Minibinder variants against an archaeal xylose isomerase-like TIM barrel domain-containing protein

Target sequence: MIVHPAELPKTIEMSFVDAVEFCRRRNLEVARELSKAGEEYGVTISFENEYGLKFGCSPEDLIEIVQVNPDILGICFDVGHANIRQLNLVSFLKKISRFLTATHLHDNNGVSDEHLPPMMGSINWRELIIGFKEIGYSKPLILEVGSGKNYMTSLNRFEISRMVLDTLLGK

Starting binder sequence: MEFDLSDEDGSALVYDINDDKPDLAVFKVDGKILVYNFETKKWYRFPQLSPELKEKLKELYKELPPDGFVSI

Modelled complex:
């Protein structure tokens, strides 16, 4: 189960520093509650890094959240969100590797959430795929590169994405 | 299996980095689930998410990863 970190409601005004601390405390509360639900239903809860939140965009933020209960809580690494934040993706991946439970893979120009196939934006996919192999990640990679309800366009984007990834992995 | 099984419309490629399992395309449109298996080249249609869908997805993927992860 993939969730986004909690954010400050738009109706609440406070300083940036206070908003960060408020969001941090709120996310730790949410993590405790979701951990209980995850234990009850036998489901891992994965927190996805974002690009527009007060708390939950950095590897350190996500690690703090999932350490509430690392047996149930994990990290979903969205490489597109991290690229918009202009973060080093391989460094991010290595920092979170022991908590990594899910991936959302797609490309963009480093500015907007375009959801492009691999190598159609600014991400260095060769370095990123080497990084996944180096940490020994063995779960399926989830690529969010579809085109809405257009099944044939989406399949073409998936096939292009498979060809790129197969090439990078030497398949 | 790390499918996005939320109620929101969307699509994803499920890619097996180790080449041990078939790749899948998963579509959620108007509460329906469509799956394309890239190995068999067959389409599968599910009217909604259910326990039966979870078991059928295990079949299509040859075996699910250990329990504890269901994408929304």
């Amino acid at each position: 189960m993939i969730v986004h970190p909690a954010e400050l409601p738009k109706t609440i005004e406070m300083s940036f520093v206070d908003a960060v601390e408020f969001c941090r405390r709120r996310n730790l509360e949410v993590a405790r509650e979701l951990s209980k639900a995850g234990e009850e239903y036998g489901v891992t809860i994965s927190f996805e890094n974002e690009y527009g939140l007060k708390f939950g965009c950095s590897p350190e933020d996500l690690i703090e959240i999932v350490q509430v209960n690392p047996d149930i809580l994990g990290i979903c690494f969205d490489v597109g969100h991290a690229n918009i934040r202009q973060l080093n993706l391989v460094s991010f991946l290595k920092k979170i590797s022991r908590f990594l439970t899910a991936t959302h893979l797609h490309d963009n120009n480093g500015v907007s959430d375009e959801h492009l196939p691999p190598m159609m934006g600014s991400i260095n996919w060769r370095e990123l795929i080497i990084g996944f192999k180096e940490i020994g990640y063995s779960k399926p990679l989830i690529l969010e590169v579809g085109s809405g309800k257009n099944y044939m366009t989406s399949l073409n984007r998936f096939e292009i994405s498979r060809m790129v990834l197969d090439t990078l992995l030497g398949k | 299996m790390e499918f996005d099984l939320s109620d929101e419309d969307g699509s994803a490629l499920v890619y097996d980095i180790n080449d041990d399992k078939p790749d899948l395309a998963v579509f959620k449109v108007d509460g329906k689930i469509l799956v394309y298996n890239f190995e068999t080249k067959k389409w599968y249609r599910f009217p909604q998410l259910s326990p039966e869908l979870k078991e059928k997805l295990k079949e299509l993927y040859k075996e699910l990863p250990p329990d504890g992860f269901v994408s929304i």

All structures and binding effects here were computed, and none was tested experimentally.

The first variant carried S6->N, E8->I and W43->F. Binder loop residues S6 and E8 had no stable target contacts, while W43, in strand 4, lay against target L155. Relative to the starting design, the mutations were predicted to favor complex formation, and the variant became the incumbent. In a shifted pose, N6 hydrogen-bonded to target N150, I8 packed against target K149 and Y151, and F43 also met that tyrosine. Backbone hydrogen bonds joined binder D7 and I8 to target K149, and binder L5 to target Y151. This pairing of loops probably helped, though no mutation was isolated.

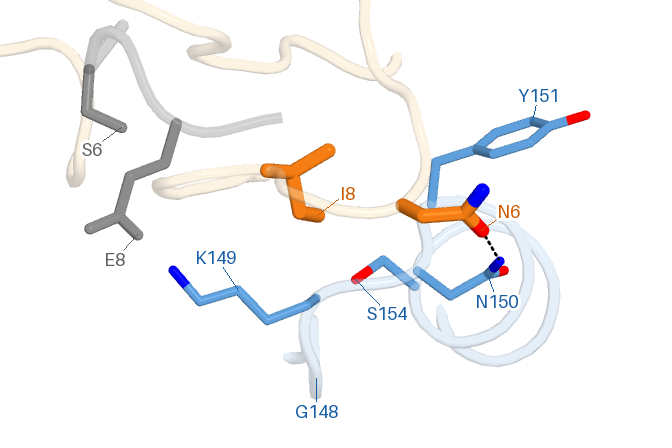
E8->I and S6->N near target K149, N150 and Y151, with the old binder laid onto the new pose (old side chains gray, new ones orange, target residues blue). Throughout, dashed lines are the polar contacts of just the one model drawn; the text counts only contacts that most of the models share.

Next came I8->F, F43->Y and V70->A. I8 had gripped target K149 and Y151, F43 had touched target Y151, and loop residue V70 had no regular partner. The computed outcome against the incumbent was negative for binding. The pose shifted, and although Y43 kept its contact, F8 only grazed target E144, and binder N6 and D7 lost their bonds to the target loop. The phenyl ring may have fitted poorly where isoleucine had sat.

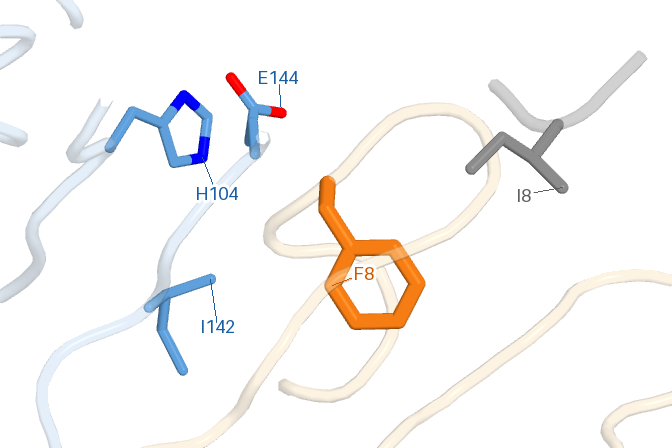
I8->F near target H104, I142 and E144, with the old binder laid onto the new pose.

L13->I was combined with L64->F and V70->P. L13, in strand 1, had paired with the backbone of target L143 and packed among target L143, F158 and R162. Of the loop residues, L64 had touched target A102 and V70 was free. In this binder, the mutations impaired predicted binding. I13 kept the same partners, but F64 left target A102, perhaps because the ring was too bulky there. Strain from I13 or P70 could not be excluded.

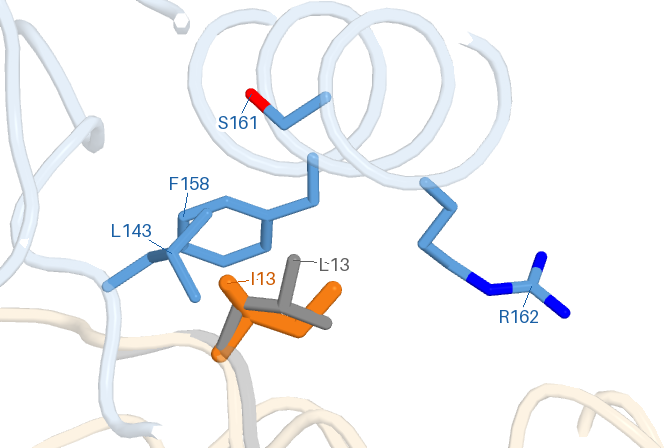
L13->I among target L143, F158 and R162.

Another variant joined D23->Q and A25->M to L64->F. Loop residue D23 had formed a salt bridge with target R162, A25 in strand 2 had touched target F158, and L64 had met target A102. The modeled interaction was greatly weakened, and no reliable pose emerged. Crowding by methionine, the lost charge and the ring at position 64 were all possible causes.

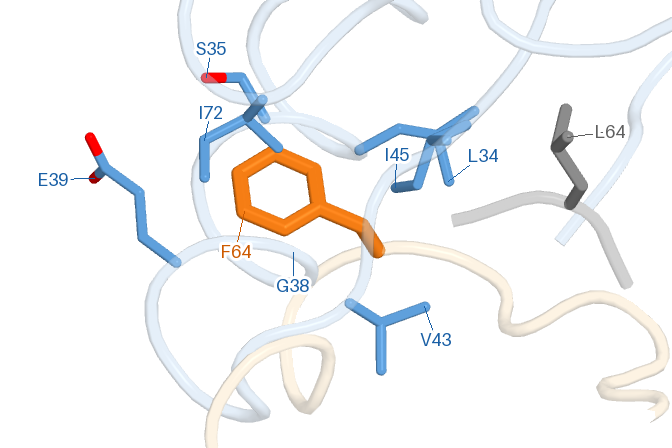
L64->F near target E39, V43 and I45, with the variant laid onto the earlier pose.

L5->F, Y15->L and E63->M followed. Loop residue L5 had paired with target Y151, and helix residue E63 had formed a salt bridge with target K139. Y15, in strand 1, had paired with target L141, packed against target R162, L165 and L169, and hydrogen-bonded to target D166 and K171. Relative to the incumbent, the set was predicted to strongly disfavor complex formation. The binder could not be placed with confidence. Leucine lacks tyrosine's reach and hydroxyl, which may have contributed.

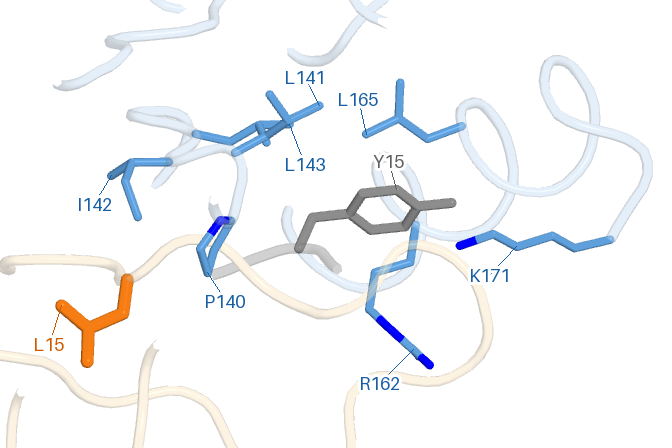
Y15->L near target L141, R162 and L165, with the variant laid onto the earlier pose.

L5->D, Y15->F and I17->F revisited two of those positions and changed a loop isoleucine that had rested on target K133, L141 and L169. The computed outcome was strongly negative for binding. F15 retained its backbone pairing and F17 remained packed, but the hydrogen bonds from position 15 to target D166 and K171 disappeared. D5 let go of target Y151, and binder N6 and D7 lost their bonds too. Both the missing hydroxyl and the loosened loop plausibly mattered.

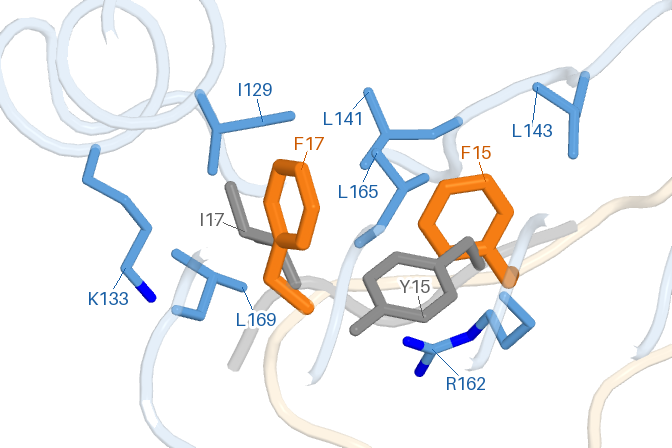
Y15->F and I17->F among target K133, L141, L165 and L169.

D7->I was paired with S11->N. Loop residue D7 had held target K149 through a backbone hydrogen bond and a salt bridge. S11, in strand 1, had hydrogen-bonded to target S154 and touched target F158. Once introduced, the pair severely impaired predicted binding and left no dependable pose. Position 7 may have needed a polar residue, or position 11 a small one.

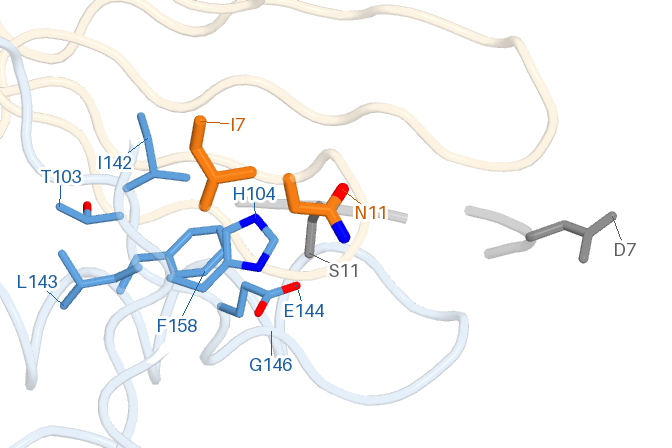
S11->N and D7->I near target L143, E144 and F158, with the variant laid onto the earlier pose.

K56->Y and L64->S changed a helix lysine with no lasting target contact and the loop leucine beside target A102. In this variant, the predicted interaction was strengthened, and it became the incumbent. Y56 packed against target P140, S64 kept the contact with target A102, and binder L60 reached target I142. Aromatic rings stack well on proline, a plausible source of the gain, though the serine's share was not separated.

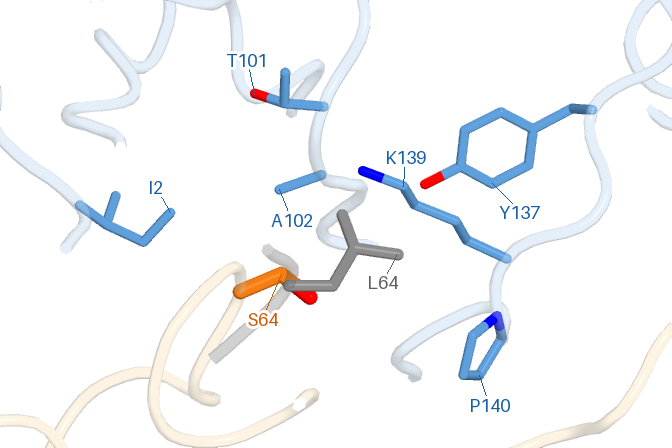
L64->S near target T101, A102 and P140.

D7->N, G10->K and P51->E were made on that background. D7 had bound target K149, whereas G10 in strand 1 and P51 in the helix had no persistent partners. Relative to the incumbent, the mutations were predicted to strongly disfavor complex formation. N7 disengaged, binder N6 and I8 lost their bonds to target N150 and K149, and K10 only brushed target M119. Replacing glycine may have blocked a backbone shape that the adjoining loop needed.

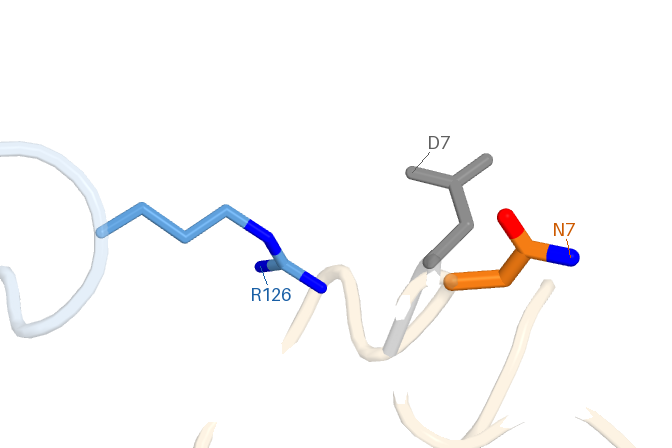
D7->N near target R126, with the old binder laid onto the new pose.

Y15->H came with F38->M and S64->D. Y15 had bridged the target's strand and helix, loop residue F38 had covered target L155, F158, E159 and R162, and S64 had touched target A102. The computed result was strongly negative for binding. The pose shifted, none of the new residues held a contact, and binder L13, V14 and D16 lost interactions. Smaller side chains at positions 15 and 38 possibly left too little packing against the helix.

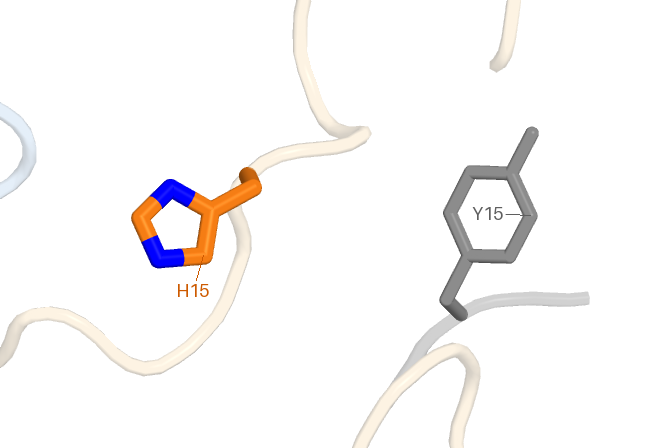
Y15->H, with the old binder laid onto the new pose and no target residue close enough to draw.

N18->L and D19->W altered the loop after strand 1, where N18 had hydrogen-bonded to the backbone of target S138 and D19 had touched target K171. In this binder, they greatly impaired predicted binding. The pose was different, with L18 on target P140 and W19 against target F132, K133, L141 and L169. The added hydrophobic surface may have drawn the binder into a poorer arrangement.

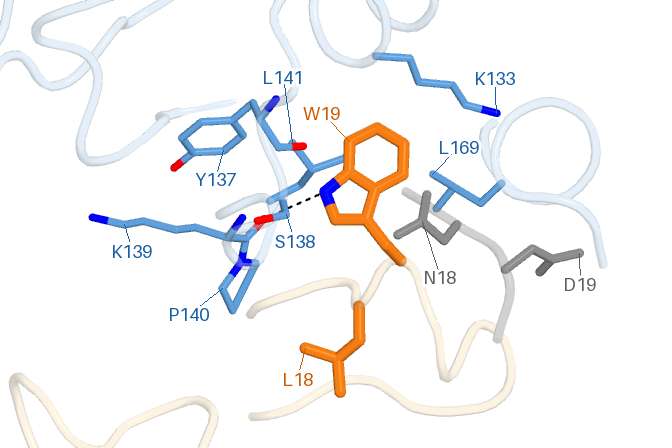
D19->W and N18->L near target K133, P140 and L141, with the old binder laid onto the new pose.

D7->N returned alongside S11->A and A12->V. D7 had bound target K149, S11 had met target S154 and F158, and A12 in strand 1 had skimmed target I142, L143 and F158. The modeled interaction was roughly preserved, and the incumbent stayed. N7 kept the backbone bond, A11 still touched target F158, and V12 packed against target I142. The salt bridge at position 7 and the serine hydroxyl thus seemed dispensable, which pointed toward G10->K in the earlier D7->N variant.

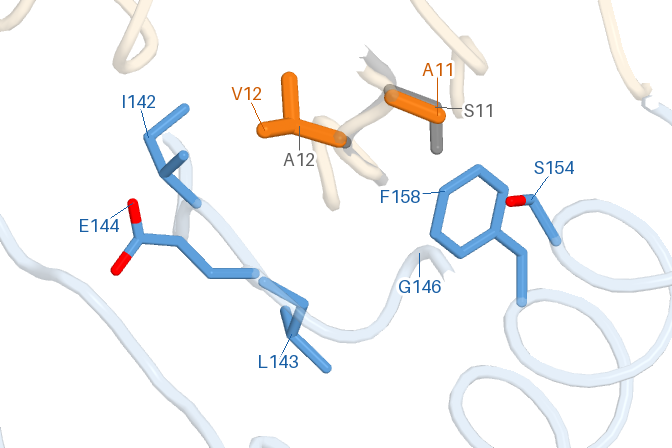
S11->A and A12->V near target I142, S154 and F158.

D23->Y and L60->Y replaced the loop aspartate paired with target R162 and a helix leucine lying on target P140 and I142. Relative to the incumbent, they were predicted to disfavor complex formation. Y23 touched target R162 without a salt bridge, Y60 kept only target I142, and binder E63 lost its salt bridge to target K139. Either lost charge pairing or a poorer fit of the binder helix could have been responsible.

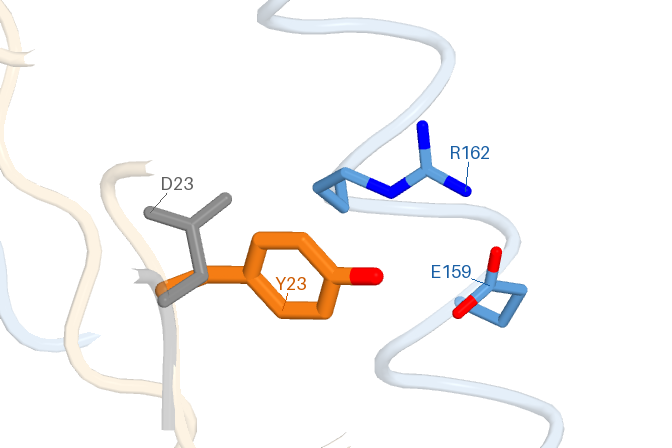
D23->Y beside target E159 and R162.

A12->V was then tried with Q48->E. A12 had made only glancing contacts, and loop residue Q48 had none that persisted. The computed outcome was about flat for binding, and neither mutation was kept. V12 again met target I142, while E48 stayed unengaged and binder D67 stopped packing against target E144. The extra bulk at position 12 apparently added little.

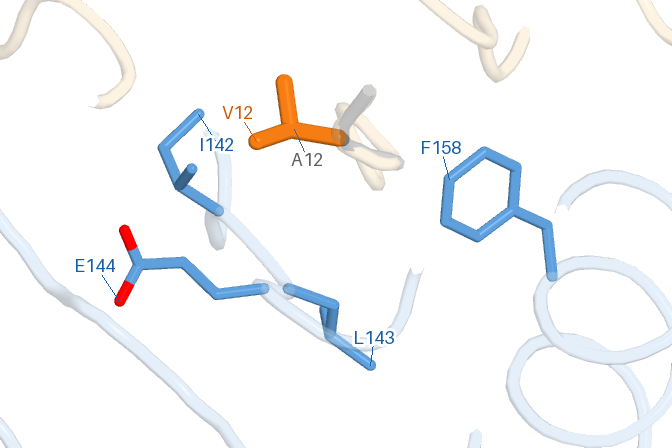
A12->V near target I142, L143 and F158.

D16->E, D19->E and Y36->A were made together. Loop residues D16 and D19 had contacted target K171, the former through its backbone, and Y36 in strand 3 had leaned on target L155. In this variant, the predicted interaction was greatly weakened, with no trustworthy pose. Since both charges were retained, losing the tyrosine's packing was a plausible cause, though the longer glutamates might also have interfered.

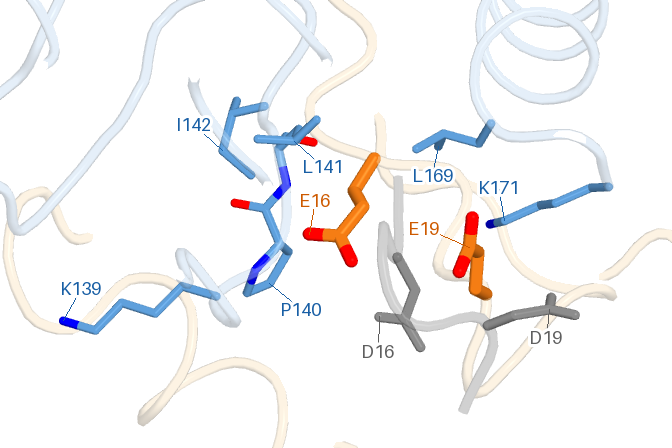
D16->E and D19->E near target P140, L169 and K171, with the variant laid onto the earlier pose.

The best design overall carried S6->N, E8->I, W43->F, K56->Y and L64->S.

Its sequence: MEFDLNDIDGSALVYDINDDKPDLAVFKVDGKILVYNFETKKFYRFPQLSPELKEYLKELYKESPPDGFVSI

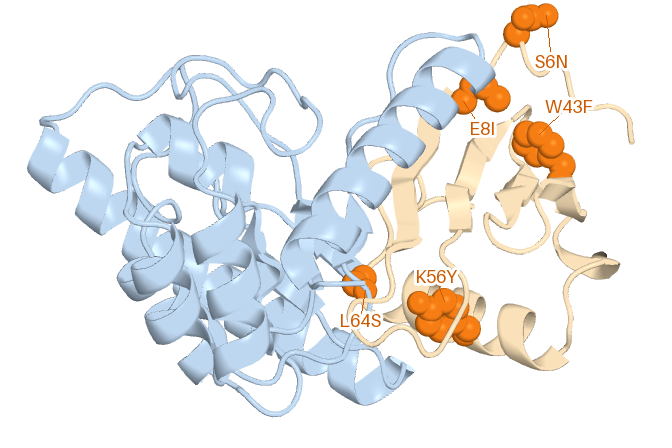
The final complex, with the target pale blue, the binder pale orange and side chains that differ from the start as orange spheres.

The predictions favored a binder strand paired with target L141 and L143, with leucine at position 13 and tyrosine at 15 reaching the neighboring helix. Binder F27, Y36, F38 and F43 supplied aromatic cover for target Y151, L155 and F158, while D23 offered an acid to target R162. The gains came with a loop bonded along target K149 to Y151, carrying polar N6 and aliphatic I8, and with Y56 and L60 over target P140 alongside a small S64. Asparagine at binder position 7, alanine at 11 and valine at 12 were tolerated together.

The predictions disfavored variants that replaced binder G10, Y15, D23 or Y36, enlarged positions 11 or 25, put aromatic rings at 8, 60 or 64, or made 18 and 19 hydrophobic. Because every variant combined mutations, each of these preferences remained an inference.